# Editing a minibinder against an Escherichia coli resolvase

The target was the catalytic domain of a resolvase/invertase-type recombinase from Escherichia coli. Its site ran along a helix, hydrophobic for much of its length and charged toward the far end, and took in a neighbouring loop.

Target sequence: VARIYLRASTDEQNLERQESLVAATRAAGYYVAGIYREKASGARADRPELLRMIADLQPGEVVVAEKIDRISRLPLAEAERLVASIRAKGAKLAVPGVVDLSELAAEANGVAKIVLESVQDMLLKLALQMARDDYEDRRERQRQG

Starting binder, 71 residues: SKAAEIAIVRKLYPELEPLALADTRKYYADKKKEGMSPKVADGFREKYLREVRRLFREQRDGKIAAIRAAN

The two are predicted to dock like this:
């Protein structure tokens, strides 16, 4: 079972990409229990759709994020809390371009499980930092010209 | 045993690190295709390749130290 986190869009290319993500999620064998569309308001920190999605999460569910860059505006400490909140619900965060270790970790025991979970958390945190650098660079270039 | 646990840690981190390095390289290759300046993308890529290597080393060493310290 999956839940999909998207940003609101009226752009045709963005809508096509969002539809492809939903279709790919279903093709991977997931039932899509919810689609959450966040308003693309500037620097708002409250993210009500993200919070609503986290509240809805059930154990074993997968969060599929369209783009990490909307999440990447968060300070690192808040990004860590987000990842921890998803895991506390017994769910996982799937981000395109980040290797997914969750099935290996679920089947592992002992120290192997601890290592796989630790590496998965580190990779998600790095992906959020990389996307934050990209957002800040893009914003600086747009402001300048 | 502690020795068995340390062996697992020493095996897993080198097997996983190349996957993380590949993810980082692909991320910035894709960003170039999406219009990020090659100079900016190369700079960030090198920063994060260094971060991946450092964090993998630090986590591995931390796990081993914790196993050795356990009662």
């Amino acid at each position: 079972v999956a839940r999909i986190y998207l940003r609101a869009s009226t752009d045709e290319q963005n809508l096509e990409r969002q539809e492809s993500l939903v279709a790919a999620t279903r093709a991977a064998g997931y039932y899509v229990a919810g689609i959450y569309r966040e308003k693309a308001s500037g620097a708002r920190a409250d993210r009500p759709e993200l919070l609503r999605m986290i509240a809805d999460l059930q154990p074993g569910e997968v969060v599929v994020a369209e783009k990490i860059d909307r999440i990447s505006r968060l300070p690192l400490a808040e990004a860590e809390r987000l990842v921890a909140s998803i895991r506390a619900k017994g769910a996982k965060l799937a981000v395109p371009g980040v290797v997914d270790l969750s099935e290996l970790a679920a089947e592992a025991n002992g120290v192997a499980k601890i290592v796989l979970e630790s590496v998965q958390d580190m990779l998600l945190k790095l992906a959020l930092q990389m996307a934050r650098d990209d957002y800040e660079d893009r914003r600086e270039r747009q402001r300048q010209g | 045993s502690k020795a068995a646990e340390i062996a697992i840690v020493r095996k897993l981190y080198p097997e996983l690190e190349p996957l993380a390095l590949a993810d980082t390289r692909k991320y910035y290759a894709d960003k170039k295709k999406e219009g990020m300046s090659p100079k900016v993308a190369d700079g960030f890529r090198e920063k994060y390749l260094r971060e991946v290597r450092r964090l993998f080393r630090e986590q591995r060493d931390g796990k081993i130290a914790a196993i050795r310290a356990a009662n």

The binder met this site with two helices. Every residue named here from Lys67 upward belongs to the target, and all lower numbers belong to the binder. Structures and outcomes alike were computed, so experiments might show something different.

1. Under K63L, the predicted affinity hardly moved. On the binder's second helix, Lys63 had rested on target Ile114 and hydrogen-bonded to Ser118. Leucine kept Ile114 and exchanged the bond for contact with Val111, apparently an even trade. The starting design remained the incumbent.

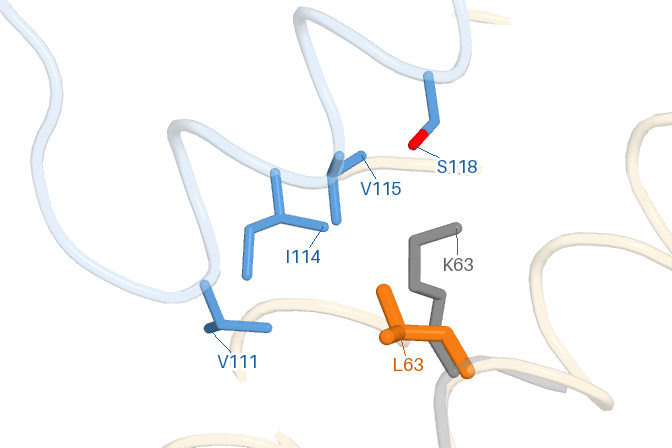
K63L near Val111, Ile114 and Ser118, with the old side chain gray, the new one orange and target residues blue. Throughout, dashed lines are the polar contacts of just the one model drawn; the description keeps to bonds found in a majority of the models.

2. Modelled affinity following L16W/F56V turned out lower. On the first helix, tryptophan kept target Leu101 and Leu116 and reached Leu104, but lost Val119. Valine on the second helix also let go of Val119, retaining only Met122. Uncovering Val119 from both sides may have been the cost.

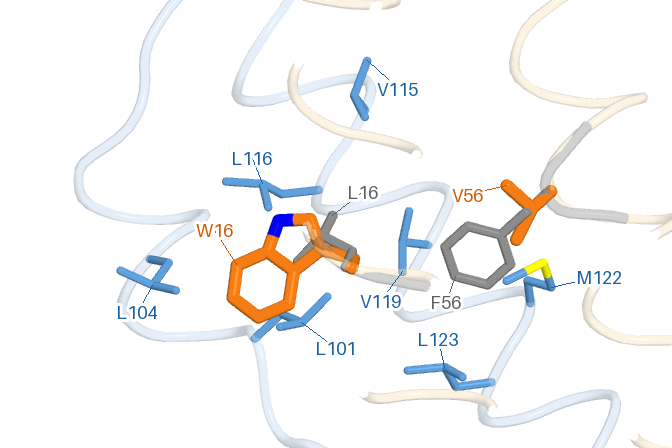
L16W/F56V around target Leu101, Leu104, Leu116, Val119 and Met122.

3. The E5W/K31R variant was predicted to bind about as tightly as the incumbent. Tryptophan met only target Val111, as glutamate had. Arginine gave up the lysine's salt bridge to target Asp134 and sat near the positive Lys67, a seemingly unfavourable change that did not show in the outcome.

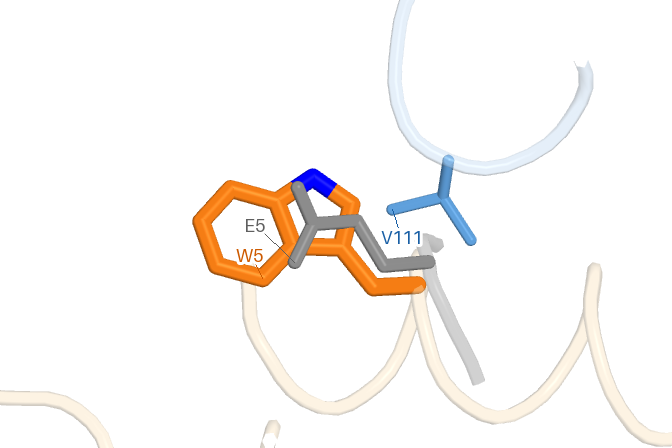
E5W beside target Val111.

4. Under L55H/F56L/Q59Y, computed affinity slipped slightly. These second-helix positions kept their neighbours between target Ser118 and Leu126, but tyrosine lacked the glutamine's hydrogen bond to the Ser118 backbone. That loss, a polar histidine against hydrophobic residues, or the smaller side chain at 56 could each have contributed.

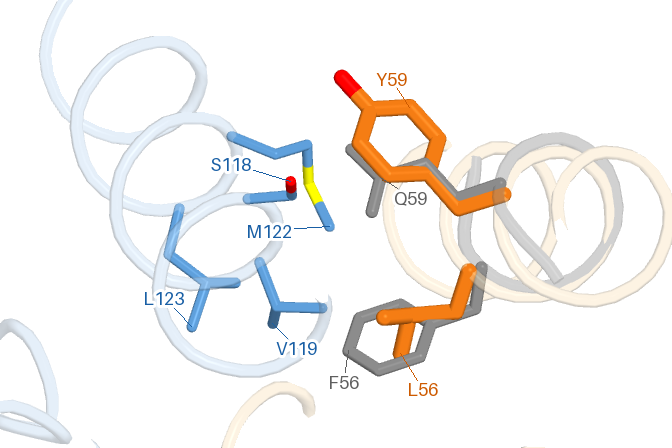
Q59Y and F56L against target Ser118, Val119 and Met122.

5. Predicted affinity after Y13V/T24W/V40L came out lower. Where threonine had grazed target Met130, tryptophan covered it along with Leu123, Leu126 and Ala127, and Leu40 settled against Asp137. Valine, however, surrendered nearly all the tyrosine's packing on Val115 and Val119, which may have outweighed those gains.

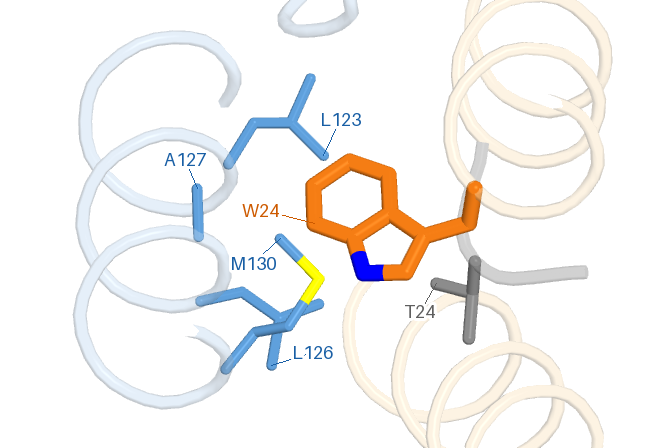
T24W among target Leu123, Leu126, Ala127 and Met130.

6. The F44K/Q59S complex was modelled as about as tight as the incumbent's. Phe44 had lain against target Asp133 and Asp137, and lysine formed salt bridges with both. Serine lost the glutamine's hold on Ser118 and Met122. The effects may have cancelled, or both may have been small.

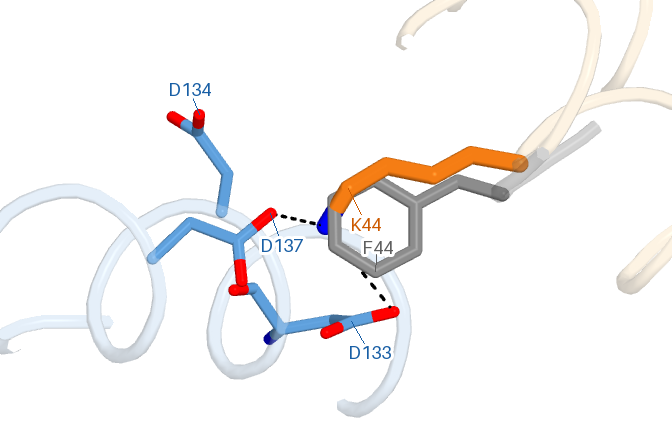
F44K facing target Asp133, Asp134 and Asp137.

7. With Y13I/T24Y, expected affinity stayed about level. Isoleucine held target Val115 but not Val119. Tyr24 spread over Leu123, Leu126 and Met130 and bonded to the Leu123 backbone, so new contact in the middle of the site perhaps offset the loss at 13.

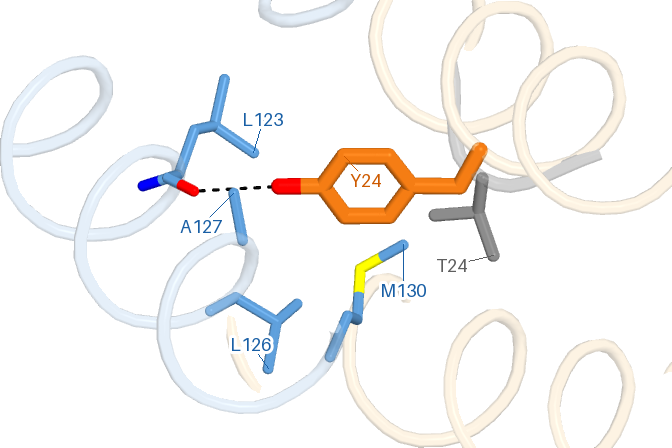
T24Y beside target Leu123, Leu126 and Met130.

8. Computed affinity following K31Y was slightly higher, and this design became the incumbent. Late in the first helix, tyrosine gave up the salt bridge to target Asp134 and found no lasting partner. Binder Glu34 meanwhile paired with target Lys67, so the benefit may have been indirect.

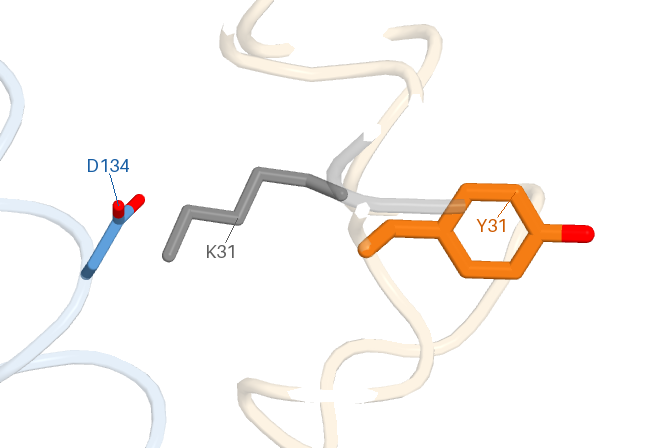
K31Y near target Asp134.

9. The Y27R/F44K variant was predicted to bind less tightly than the incumbent. Arginine kept target Met130 but left the tyrosine's hydrogen-bond partner, Asp134, for Ala127 and the Gly97 backbone. This time Lys44 only brushed Asp133 and Asp137. The first helix also lost packing on the target loop at Val98, Val99 and Leu101, a plausible part of the cost.

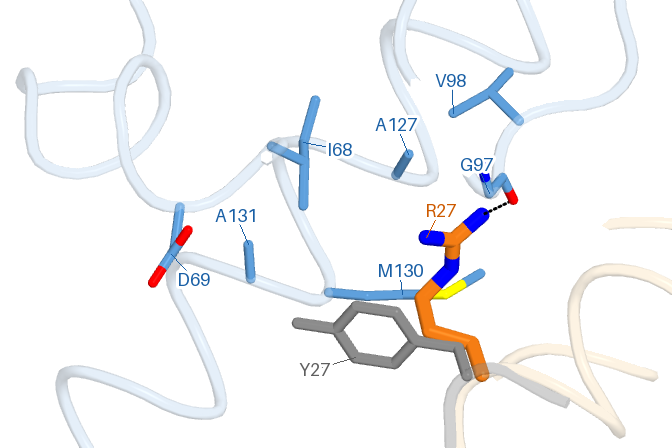
Y27R among target Gly97, Ala127 and Met130.

10. Under F44L, modelled affinity was essentially unmoved. Leucine withdrew from target Asp133 and Asp137 and merely skimmed Asp134, while binder Tyr27 picked up target Lys67 and Asp69. The ring at 44 therefore seemed dispensable, which was reasonable for a hydrophobic group on an acidic surface.

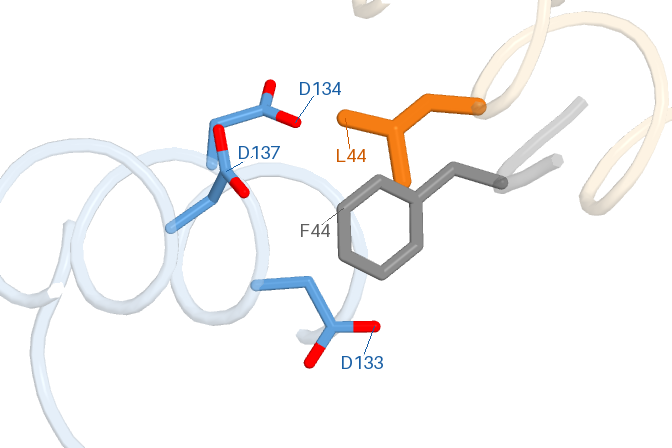
F44L near target Asp133, Asp134 and Asp137.

11. Predicted affinity after L19Y/F44R turned out lower. Arginine replaced the phenylalanine's contacts with salt bridges to target Asp133 and Asp137, but tyrosine scarcely reached Val99, where leucine had packed. Binder Tyr27 also lost Asp134. Salt bridges must compete with water, and these may have repaid too little.

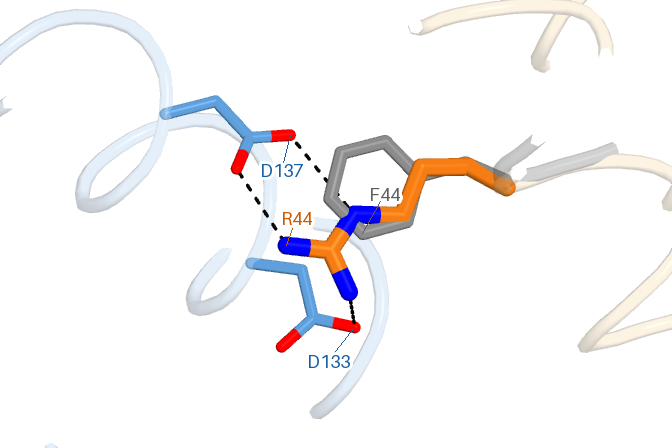
F44R facing target Asp133 and Asp137.

12. The D23Q/Q59S/K63R variant was computed to bind slightly more tightly, and its edits joined K31Y in the incumbent. The longer, neutral Gln23 kept the aspartate's bond to the target Val99 backbone and added one to the Leu123 backbone, linking loop and helix. Ser59 retained Met122, and Arg63 lay along Val111 and Ile114, both giving up bonds to Ser118. The glutamine bridge was an attractive explanation, but no design isolated it.

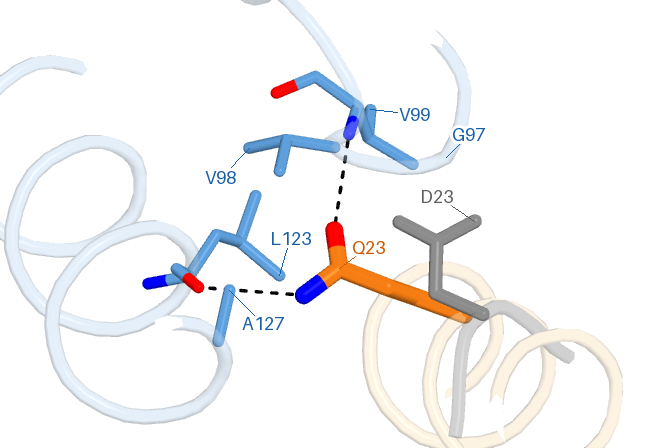
D23Q among target Gly97, Val98, Val99 and Leu123.

13. Under L16Y, predicted affinity moved downward. Tyrosine kept target Leu101 and Leu116 but lost Val119, as tryptophan had. Its hydroxyl probably suited this hydrophobic pocket poorly, and binder Gln23 also lost its bond to Leu123.

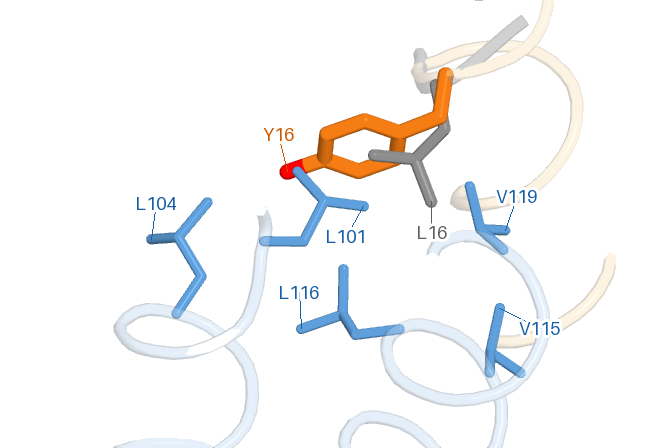
L16Y among target Leu101, Leu116 and Val119.

14. Modelled affinity following Y27W/F56M was lower. Tryptophan exchanged the tyrosine's bond to the target Ala131 backbone for one to Gly97 and added packing on Val98 and Ala127. Methionine kept the phenylalanine's partners, Val119 and Met122. Elsewhere, binder Tyr13 lost Val119 and Leu16 lost Leu101, suggesting a less well seated first helix.

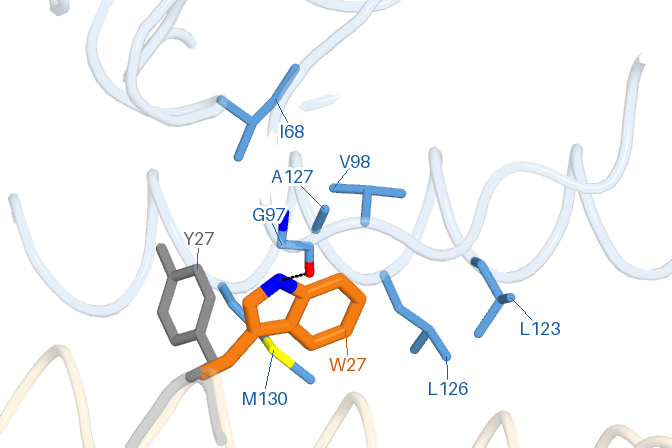
Y27W near target Gly97, Val98, Ala127 and Met130.

15. The L16F/Y48R variant was predicted to bind more tightly than the incumbent, and replaced it. Phenylalanine reached target Leu104 while keeping Leu101, Leu116 and Val119. On the second helix, arginine gave up the tyrosine's packing on Leu126 and Met130, kept Gln129 and formed a salt bridge with Asp133. Binder Tyr27, Tyr28 and Tyr31 also made new hydrogen bonds. A fuller pocket, the charge pairing or both could have been responsible.

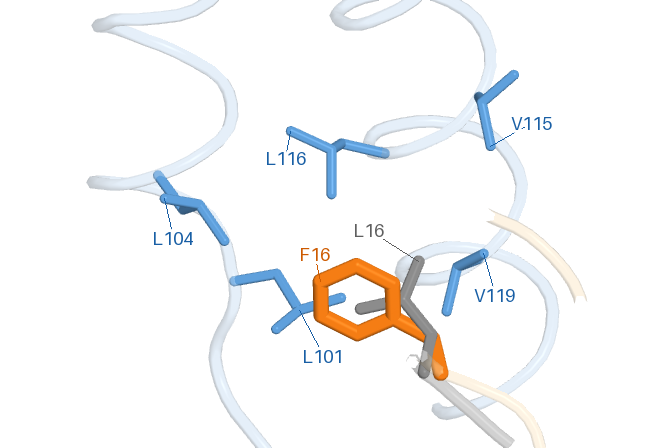
L16F among target Leu101, Leu104, Leu116 and Val119.

16. With Y28W, computed affinity fell. Tyr28 on the first helix had touched target Met130 and hydrogen-bonded to Asp133. Tryptophan touched both without the bond, and neighbouring binder Tyr27 came away from target Ile68 and Gly97. The missing hydroxyl or the added bulk may have been to blame.

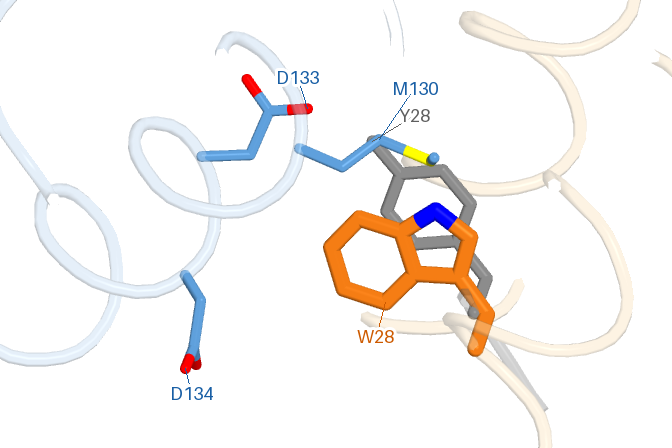
Y28W beside target Met130 and Asp133.

17. Expected affinity after E34D came out lower. Near the end of the first helix, Glu34 had formed salt bridges with target Lys67 and Arg138. Aspartate, equally charged but one methylene shorter, hardly met either, which suggested that reach mattered.

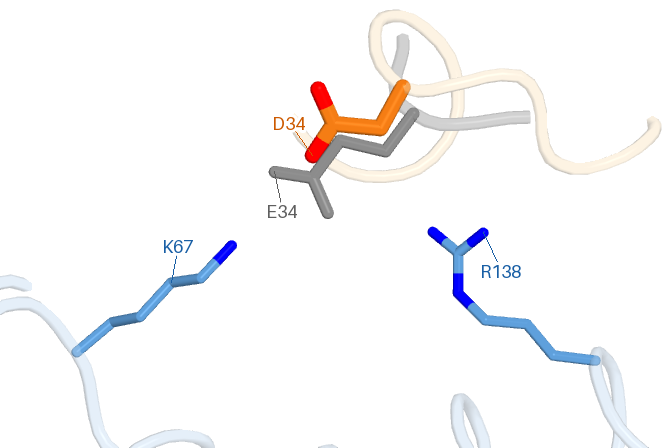
E34D near target Lys67 and Arg138.

18. The E5I/Y27F complex was modelled as less tight than the incumbent's. Isoleucine simply took over the glutamate's contact with target Val111. Phenylalanine preserved the tyrosine's packing on Ile68, Gly97, Ala127 and Met130 but could not bond to the Gly97 backbone. The lost hydroxyl seemed the likelier cause, although the edits were not separated.

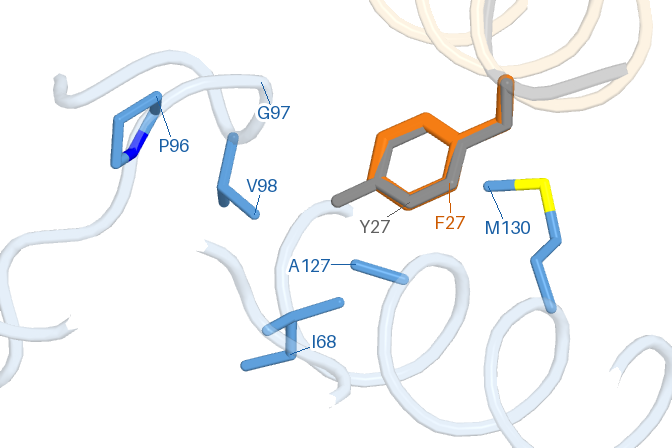
Y27F among target Ile68, Gly97, Ala127 and Met130.

The best design overall was design 15, carrying L16F/D23Q/K31Y/Y48R/Q59S/K63R. It was predicted to bind far better than the start, and its interface was modelled with confidence.

Final sequence: SKAAEIAIVRKLYPEFEPLALAQTRKYYADYKKEGMSPKVADGFREKRLREVRRLFRESRDGRIAAIRAAN

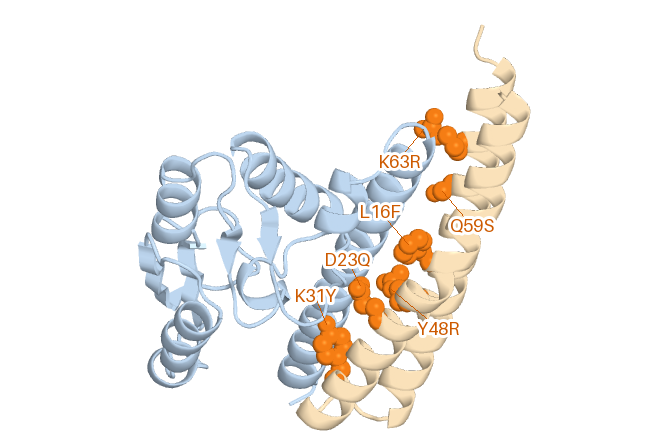
The final complex, with the target pale blue, the binder pale orange and side chains that differ from the start as orange spheres.

Along the target's hydrophobic stretch, the predictions favoured keeping Val119 covered by binder Tyr13, Phe16 and Phe56. In the middle, they favoured side chains that both packed and hydrogen-bonded: Gln23 and Tyr27 to the target backbone, and Tyr28 to Asp133. At the charged end, they favoured tyrosine at 31, a glutamate at 34 long enough to reach target Lys67 and Arg138, and Arg48 opposite Asp133. The preferences at 28, 31 and 34, and that against tyrosine at 16, rested on single edits, while the rest came from combinations.

They argued against tyrosine or tryptophan at 16, tryptophan at 28, a shorter acid at 34, and replacing Tyr27 or Phe56. Designs with extra bulk at 5 or 24, or new salt bridges from 44, brought no predicted gain.